# Minibinder contacts on a winged helix-turn-helix regulator

The site on this bacterial winged helix-turn-helix transcriptional regulator mixes greasy side chains with basic residues and exposed backbone. An 85-residue minibinder must cover the nonpolar surface while leaving the polar groups with partners or access to water. All structures here are computed, and every gain, loss or preservation of binding is calculated rather than measured.

Target sequence: MSEWTFLTNHARVLMQLANQSQITARDLSSLIGITERSVRSIIADLEAEGYIEKLKEGRRVNYKIHTKLPFRHPTQKDHSIEKLLKALGCKPAK

Starting binder sequence: SNDDDDDDSEPSLRRRFERADRRLRRLLEARGLLSPAALAKAESDAAGTVIIYQRLTSRYRAGKMDADALKIAIEIFEIEIERLS

In silico complex, binder last:
Amino acid sequence: MSEWTFLTNHARVLMQLANQSQITARDLSSLIGITERSVRSIIADLEAEGYIEKLKEGRRVNYKIHTKLPFRHPTQKDHSIEKLLKALGCKPAK
Amino acid sequence: SNDDDDDDSEPSLRRRFERADRRLRRLLEARGLLSPAALAKAESDAAGTVIIYQRLTSRYRAGKMDADALKIAIEIFEIEIERLS
């Protein structure tokens, strides 16, 4: 099950976090159309690889995206999340 | 070592992308993953795969993918081809 790719809902979650850094798992679940459990699992995957960092700011969670980190596959370490987001038509995180 | 597949030139990357696109599209179609039903509220990876695939291919056709974007798209297409094969 470590075979998630950026052709999965992981990419959709990442794109949404790039658009809205303060978004709940419930909101992500509604926007993407998957369960909250799936959203939390995806966030955990992204966090475990260091692509995002969860920050608590009062009542809401704020996500920082580490856009300069390399792609998750070892043979493609020249790729960055910033370039992935640009390929998808997203603006880099602020 | 002057093989076209090892070359990071835009023409080489475009050929590799188009090859991966054709192979992936056939696999997605064979599994019904490009159907309206798969595009509806799919509970899982099917909806994500279709949406991201369509976004990348649309941007490719519009000429909006530079060399770095092509390298990334080729890699994720090839990984998915392997998973579906």
């Amino acid at each position: 099950m470590s075979e998630w790719t950026f052709l999965t809902n992981h990419a959709r979650v990442l794109m949404q976090l790039a658009n809205q850094s303060q978004i709940t798992a419930r909101d992500l679940s509604s926007l993407i159309g998957i369960t909250e459990r799936s959203v939390r699992s995806i966030i955990a995957d992204l966090e475990a690889e260091g692509y995002i960092e969860k920050l608590k700011e009062g009542r809401r969670v704020n996500y920082k995206i580490h856009t300069k980190l390399p792609f998750r596959h070892p043979t493609q370490k020249d790729h960055s999340i910033e370039k992935l987001l640009k390929a998808l038509g997203c603006k880099p995180a602020k | 070592s002057n093989d076209d597949d090892d070359d990071d030139s835009e023409p080489s990357l475009r050929r590799r992308f188009e090859r991966a696109d054709r192979r992936l599209r056939r696999l997605l179609e064979a599994r019904g993953l490009l159907s309206p039903a798969a595009l509806a509220k799919a509970e899982s990876d099917a909806a994500g795969t279709v949406i991201i695939y369509q976004r990348l291919t649309s941007r490719y056709r519009a000429g909006k993918m530079d060399a770095d974007a092509l390298k990334i798209a080729i890699e994720i297409f090839e990984i998915e081809i392997e998973r579906l094969s």

Mutations are always in the binder, and each variant is compared with the working design, the best so far.

## The face formed by helices 3 and 4

With Glu43→Ile and Glu75→Tyr, the binder's predicted hold on the target loosens. Loop position 43 only grazes target Gly33 and Ile34 in either form. On helix 4, Tyr75 spreads over target Phe71, His73, Gln76 and His79, but gives up the hydrogen bond from Glu75 to Gln76, and binder Ile79 loses target His73. The added aromatic contact may not repay these losses.

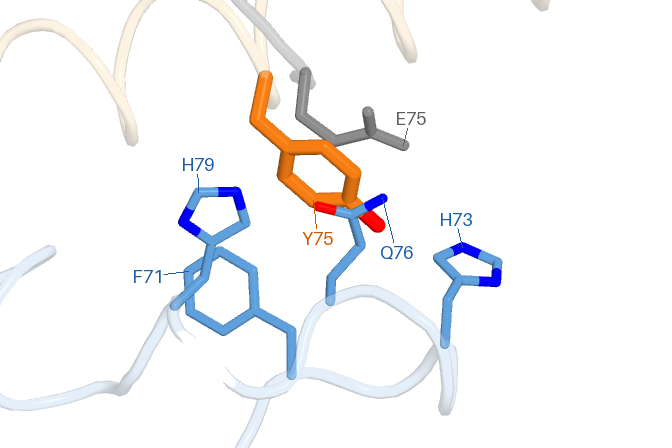
Glu75→Tyr beside target Phe71, His73, Gln76 and His79, with the old side chain gray, the new one orange and target residues blue. Throughout, dashed lines are the polar contacts of just the one model drawn; the text follows the consensus of the predictions, so the two can differ.

The substitutions Arg55→Glu, Ile76→Leu, Phe77→Leu and Glu80→Thr sharply reduce predicted affinity. The variant cannot be placed reliably, so only the original contacts are known. Arg55, on helix 3, lies against target Met15 and Leu88 and hydrogen-bonds to the Leu88 backbone, while the other three, on helix 4, all meet target Leu7. Glutamate may suit the nonpolar surroundings of position 55 poorly.

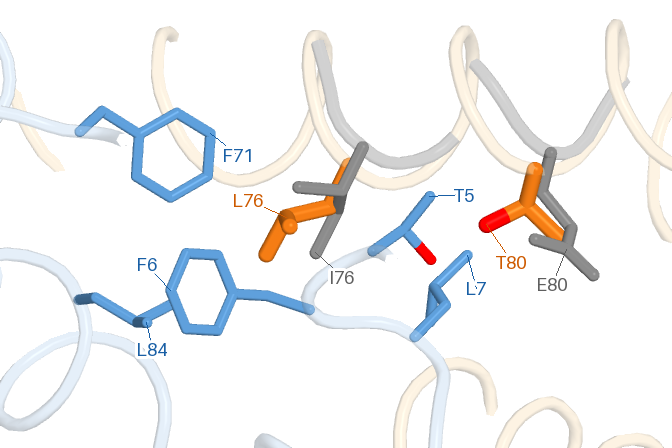
Ile76→Leu and Glu80→Thr, overlaid on the earlier pose near target Phe6, Leu7 and Phe71.

Next are Gly48→Pro, Tyr53→Phe and Leu56→His, all on helix 3. Predicted affinity is far worse, and the binding mode is uncertain. Gly48 and Tyr53 had only brushed the target, whereas Leu56 covered target Ala87 and Leu88. Proline could distort the helix, and histidine is a polar replacement at a nonpolar contact.

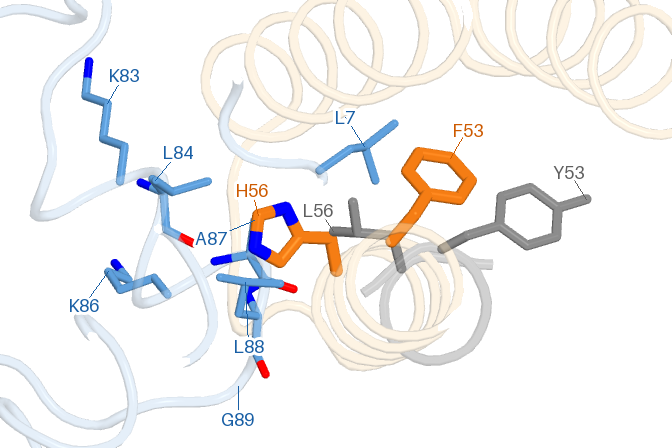
Leu56→His and Tyr53→Phe, overlaid on the earlier pose near target Leu7, Ala87 and Leu88.

Carrying Asp45→Leu, Asp68→Leu, Glu75→Lys and Ile76→Ala, the binder is expected to attach far less firmly. No dependable complex emerges. Asp45 was marginal, but Asp68 sat against target Lys83 and Glu75 bonded to target Gln76. Alanine is probably too short to replace Ile76 against target Phe6, Leu7 and Phe71.

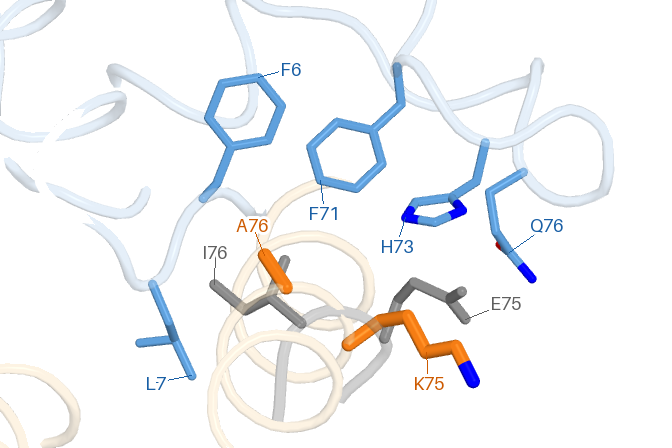
Ile76→Ala and Glu75→Lys, overlaid on the earlier pose near target Phe6, Leu7, Phe71 and Gln76.

With Asp68→Glu, Phe77→Leu, Ile79→Asn and Arg83→Asn, the modelled hold weakens greatly, and the placement is unresolved. Position 68 keeps its charge, and Arg83 had little contact to lose. Plausible costs are the removal of the Phe77 ring from target Leu7 and the polar replacement of Ile79, which rested on target Thr5 and His73.

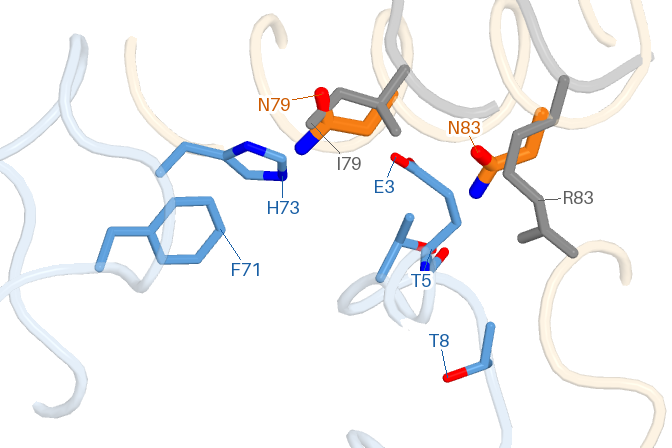
Ile79→Asn and Arg83→Asn, overlaid on the earlier pose near target Thr5, Thr8 and His73.

## Position 72 and its neighbors on helix 4

The combination Asp45→Ile, Ile72→Val and Glu75→Ala greatly lowers predicted affinity and leaves the orientation in doubt. Ile72 sat among target Phe71, His79, Lys83 and Leu84, and valine preserves its character. Alanine cannot replace the Glu75 bond to target Gln76, and Ile45 removes an aspartate that may stabilize the start of helix 3.

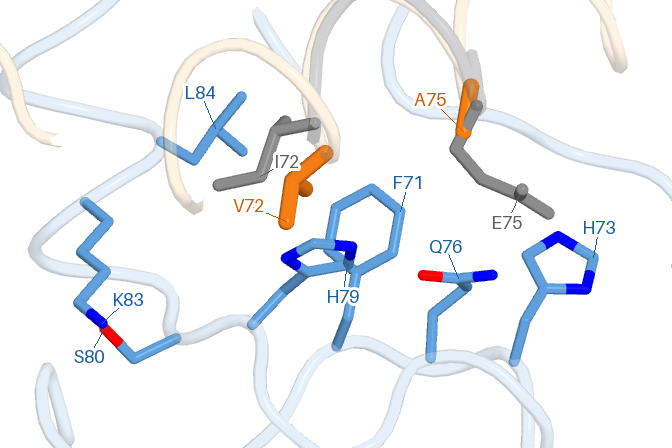
Ile72→Val and Glu75→Ala, overlaid on the earlier pose near target Phe71, Gln76, His79 and Leu84.

The next variant has Gly48→Glu and Ile72→Lys. Computed affinity falls steeply, without a trustworthy pose. Lysine would bring positive charge to a largely nonpolar niche beside target Lys83, and glutamate needs room where Gly48 skimmed target Leu7, Thr8, Asn9 and Arg12.

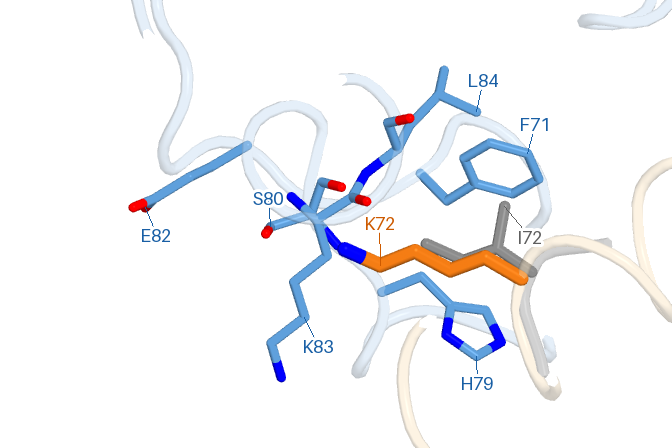
Ile72→Lys, overlaid on the earlier pose near target Phe71, His79, Lys83 and Leu84.

Carrying Gly48→Glu, Glu75→Tyr and Ile79→Tyr, the binder is predicted to attach less firmly. Its position is again uncertain. Glutamate may crowd the close approach at position 48, and the tyrosines could be too bulky for the target loop bearing His73 and Gln76.

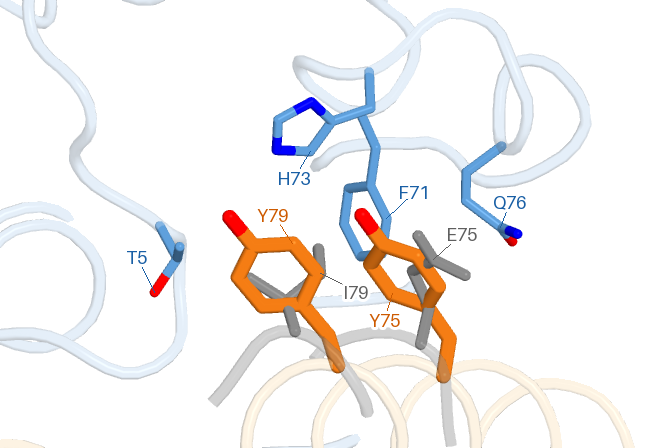
Ile79→Tyr and Glu75→Tyr beside target Thr5, Phe71, His73 and Gln76.

With Ala42→Leu, Arg59→Ala, Ile72→Gly and Glu82→Lys, the predicted hold loosens greatly, and no convincing complex forms. Ala42 and Glu82 contributed little contact. Glycine would empty the niche at position 72, while alanine removes the hydrogen bonds from Arg59, on helix 3, to the backbone of target Lys86 and Ala87.

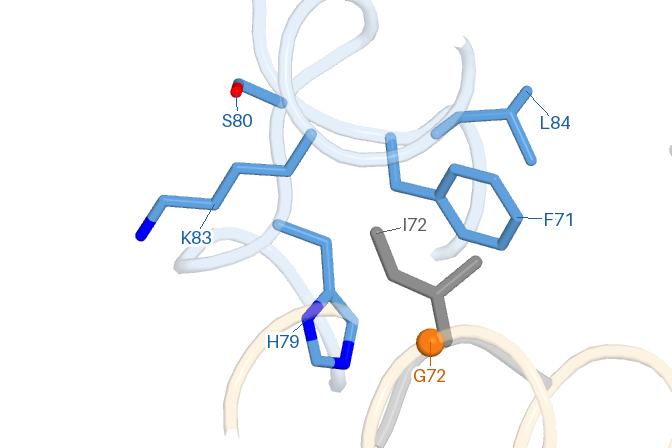
Ile72→Gly, overlaid on the earlier pose near target Phe71, His79, Lys83 and Leu84.

The substitutions Ile72→Val and Ile76→Leu greatly enhance predicted affinity. Val72 keeps target His79, Lys83 and Leu84, and Leu76 keeps target Phe6 and Leu7, but both lose target Phe71. The contacts alone do not explain the gain, although the reshaped pair may let helix 4 seat more easily. Each mutation appeared earlier in an unfavorable variant, showing how a group can obscure the value of its members. Both enter the working design.

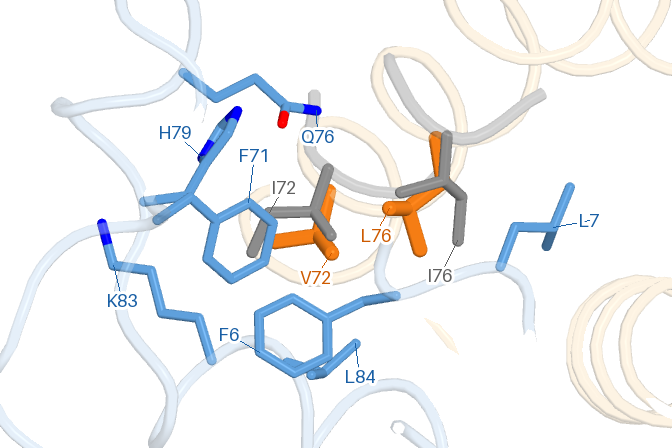
Ile72→Val and Ile76→Leu beside target Phe6, Leu7, Phe71, His79, Lys83 and Leu84.

## The loop before helix 3 and the adjoining helices

Next come Ala42→Arg, Glu43→Asp and Glu75→Ser. Predicted affinity improves. Arg42 reaches target Gly33, where alanine had no lasting contact, and Asp43 hydrogen-bonds to target Thr35 and Ser38, whereas glutamate only grazed Thr35. Ser75 bonds to target Gln76, against which Glu75 merely rested in the working design. Short polar side chains appear to suit these polar edges, and all three mutations are carried forward.

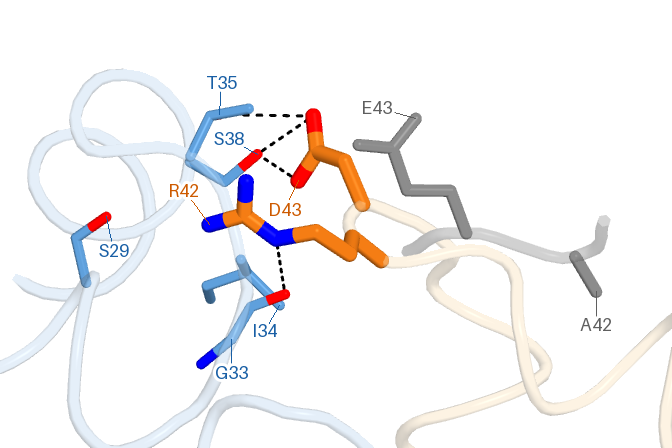
Glu43→Asp and Ala42→Arg beside target Gly33, Ile34, Thr35 and Ser38.

Carrying Asp43→Ser, Arg55→Glu, Leu56→Trp and Arg59→Gln, the binder is expected to attach much more weakly. No reliable arrangement is found. The mutations put the Asp43 hydrogen bonds at risk and replace the helix 3 residues around target Ala87 and Leu88. That target helix ends in backbone carbonyls, which probably favor arginine over glutamate or the shorter glutamine.

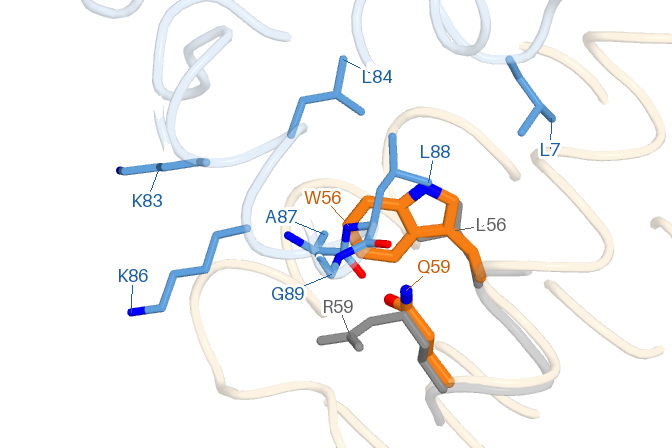
Arg59→Gln and Leu56→Trp, overlaid on the earlier pose near target Lys86, Ala87, Leu88 and Gly89.

With Ser44→Tyr, Ile51→Thr, Val72→Asp and Phe77→Met, the computed hold slackens greatly, and the pose is doubtful. Ser44 made a backbone hydrogen bond with target Asn9, Ile51 lay along target Arg12, and Phe77 met target Leu7. Burying Asp72 near target Leu84 is a likely penalty, though it is not isolated.

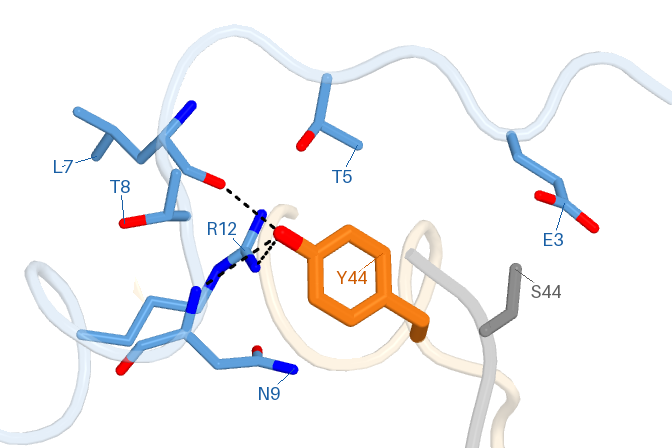
Ser44→Tyr beside target Leu7, Thr8, Asn9 and Arg12.

The Leu24→Met and Leu76→Asn pair strongly reduces predicted affinity and leaves the binding mode unsettled. Leu24, on helix 1, had only a glancing contact with target Leu7. The likelier cause is Asn76, whose amide is a poor match for the side chains of target Phe6 and Leu7.

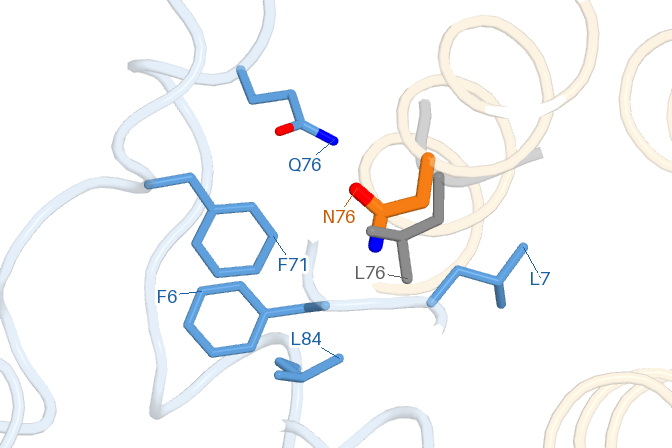
Leu76→Asn, overlaid on the earlier pose near target Phe6, Leu7, Phe71 and Leu84.

## The surface around the target's C-terminal helix

The next mutations are Ile52→Phe, Arg55→Leu and Arg83→Phe. Predicted affinity is much worse. Phe52 gains target Phe6 and Leu84 but loses Arg12, Leu55 loses target Met15 and the bond to Leu88, and Phe83 makes no stable contact. Binder Arg42 gains a backbone bond with target Asn9, but Leu56 and Arg59 no longer rest on target Ala87, and Arg59 loses its bond to target Lys86. The ring at position 52 may lever helix 3 out of place.

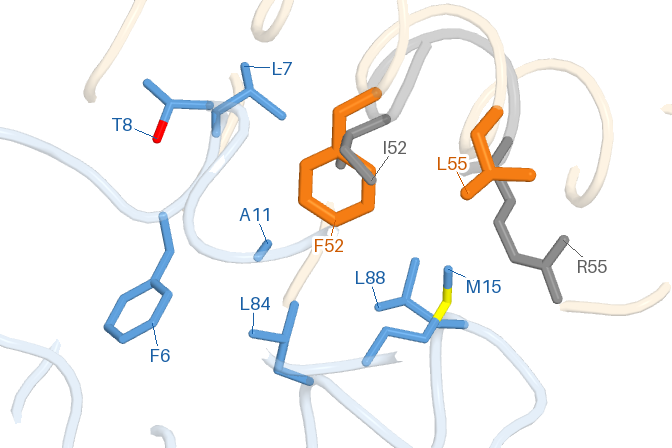
Ile52→Phe and Arg55→Leu beside target Phe6, Leu7, Ala11, Met15, Leu84 and Leu88.

Carrying Ser12→Ala, Met65→Leu, Ala69→Ser and Leu76→Met, the binder is predicted to attach more firmly. Met76 retains target Phe6 and Leu7 and adds Phe71 and Leu84, suggesting that its flexible chain fills this pocket better. Loop residue Leu65 makes a new contact with target Ala87, which Ser69 meets as alanine did. Ala12 lies outside the interface. All four join the working design, with their separate effects unresolved.

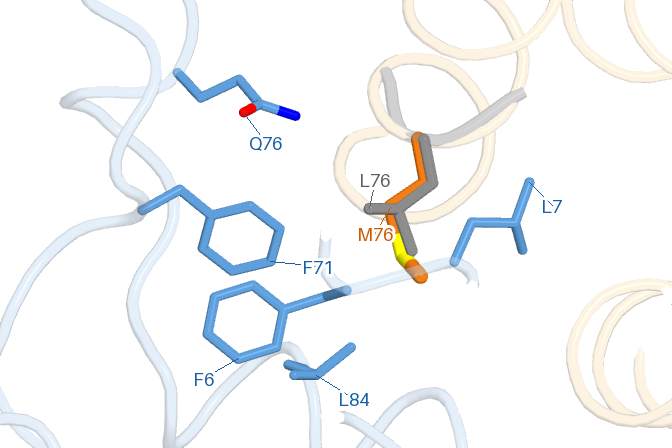
Leu76→Met beside target Phe6, Leu7, Phe71 and Leu84.

With Gly48→Ala and Arg59→Ala, the predicted hold becomes much looser. Ala59 only skims target Ala87, giving up the arginine's backbone bonds and its contact with target Leu88 and Gly89. Ala48 presses against target Thr8 and Asn9, and may push the binder outward. Consistent with a shift, binder Ser44 loses its bond to target Asn9, Asp43 its packing against target Thr35, and Ile52 its contact with target Leu88, although Ile79 gains target Gln76.

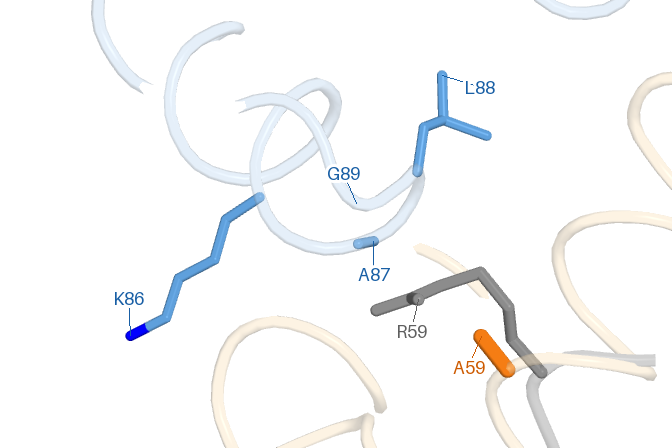
Arg59→Ala beside target Lys86, Ala87, Leu88 and Gly89.

The Ile51→Phe and Arg55→Leu substitutions are roughly neutral for predicted affinity. Phe51 lies along target Arg12 as isoleucine did, and Leu55 keeps target Met15 and Leu88 without the backbone bond. Binder Asp43 loses its packing against target Thr35 and its bond to Ser38. Position 55 thus seems able to serve through nonpolar contact, which points away from Leu55 alone as the cause of the earlier loss alongside Phe52. Neither mutation is retained.

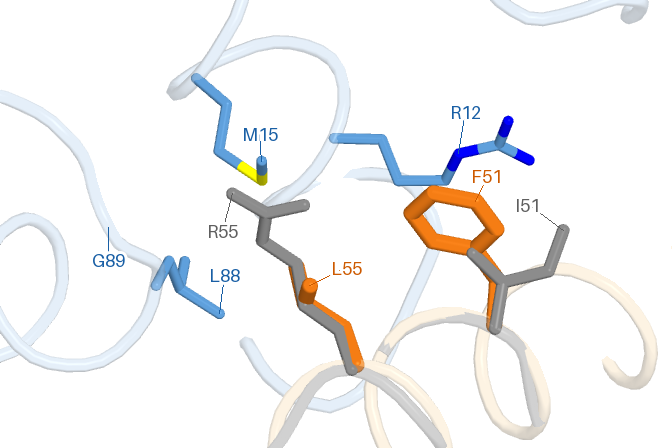
Arg55→Leu and Ile51→Phe beside target Arg12, Met15 and Leu88.

## What the site asks of a binder

The best design carries Ser12→Ala, Ala42→Arg, Glu43→Asp, Met65→Leu, Ala69→Ser, Ile72→Val, Glu75→Ser and Ile76→Met. It is predicted to bind far better than the starting design, with a confidently modelled interface.

Final binder sequence: SNDDDDDDSEPALRRRFERADRRLRRLLEARGLLSPAALAKRDSDAAGTVIIYQRLTSRYRAGKLDADSLKVAISMFEIEIERLS

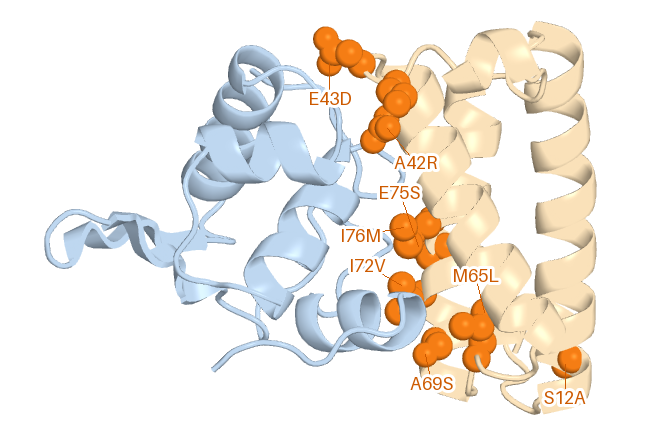
The final complex, with the target pale blue, the binder pale orange and side chains that differ from the start as orange spheres.

The predictions favor a core of medium-sized nonpolar side chains. Binder Ile52, Leu56, Val72 and Met76, supported by Leu65 and Phe77, cover target Phe6, Leu7, Ala11, Phe71, Leu84, Ala87 and Leu88. They also favor glycine at position 48, where the chains approach closely, and arginine at 59 for the backbone of target Lys86 and Ala87. Positions 51 and 55 appear more permissive, accepting phenylalanine and leucine together.

At the rim, the models favor short polar residues: binder Asp43 for target Thr35 and Ser38, and binder Ser75 for target Gln76. Binder Asp66 and Asp68 form salt bridges with target Lys86 and Lys83, respectively, while binder Arg42 sits near the like charge of target Arg12, a possible liability.

The predictions disfavor charge or glycine at 72, alanine or asparagine at 76, glutamate at 55, a shorter side chain at 59, any of the side chains tried at 48, and aromatic bulk at 52, 56 or 75. Because every variant combines mutations, each of these preferences is an inference.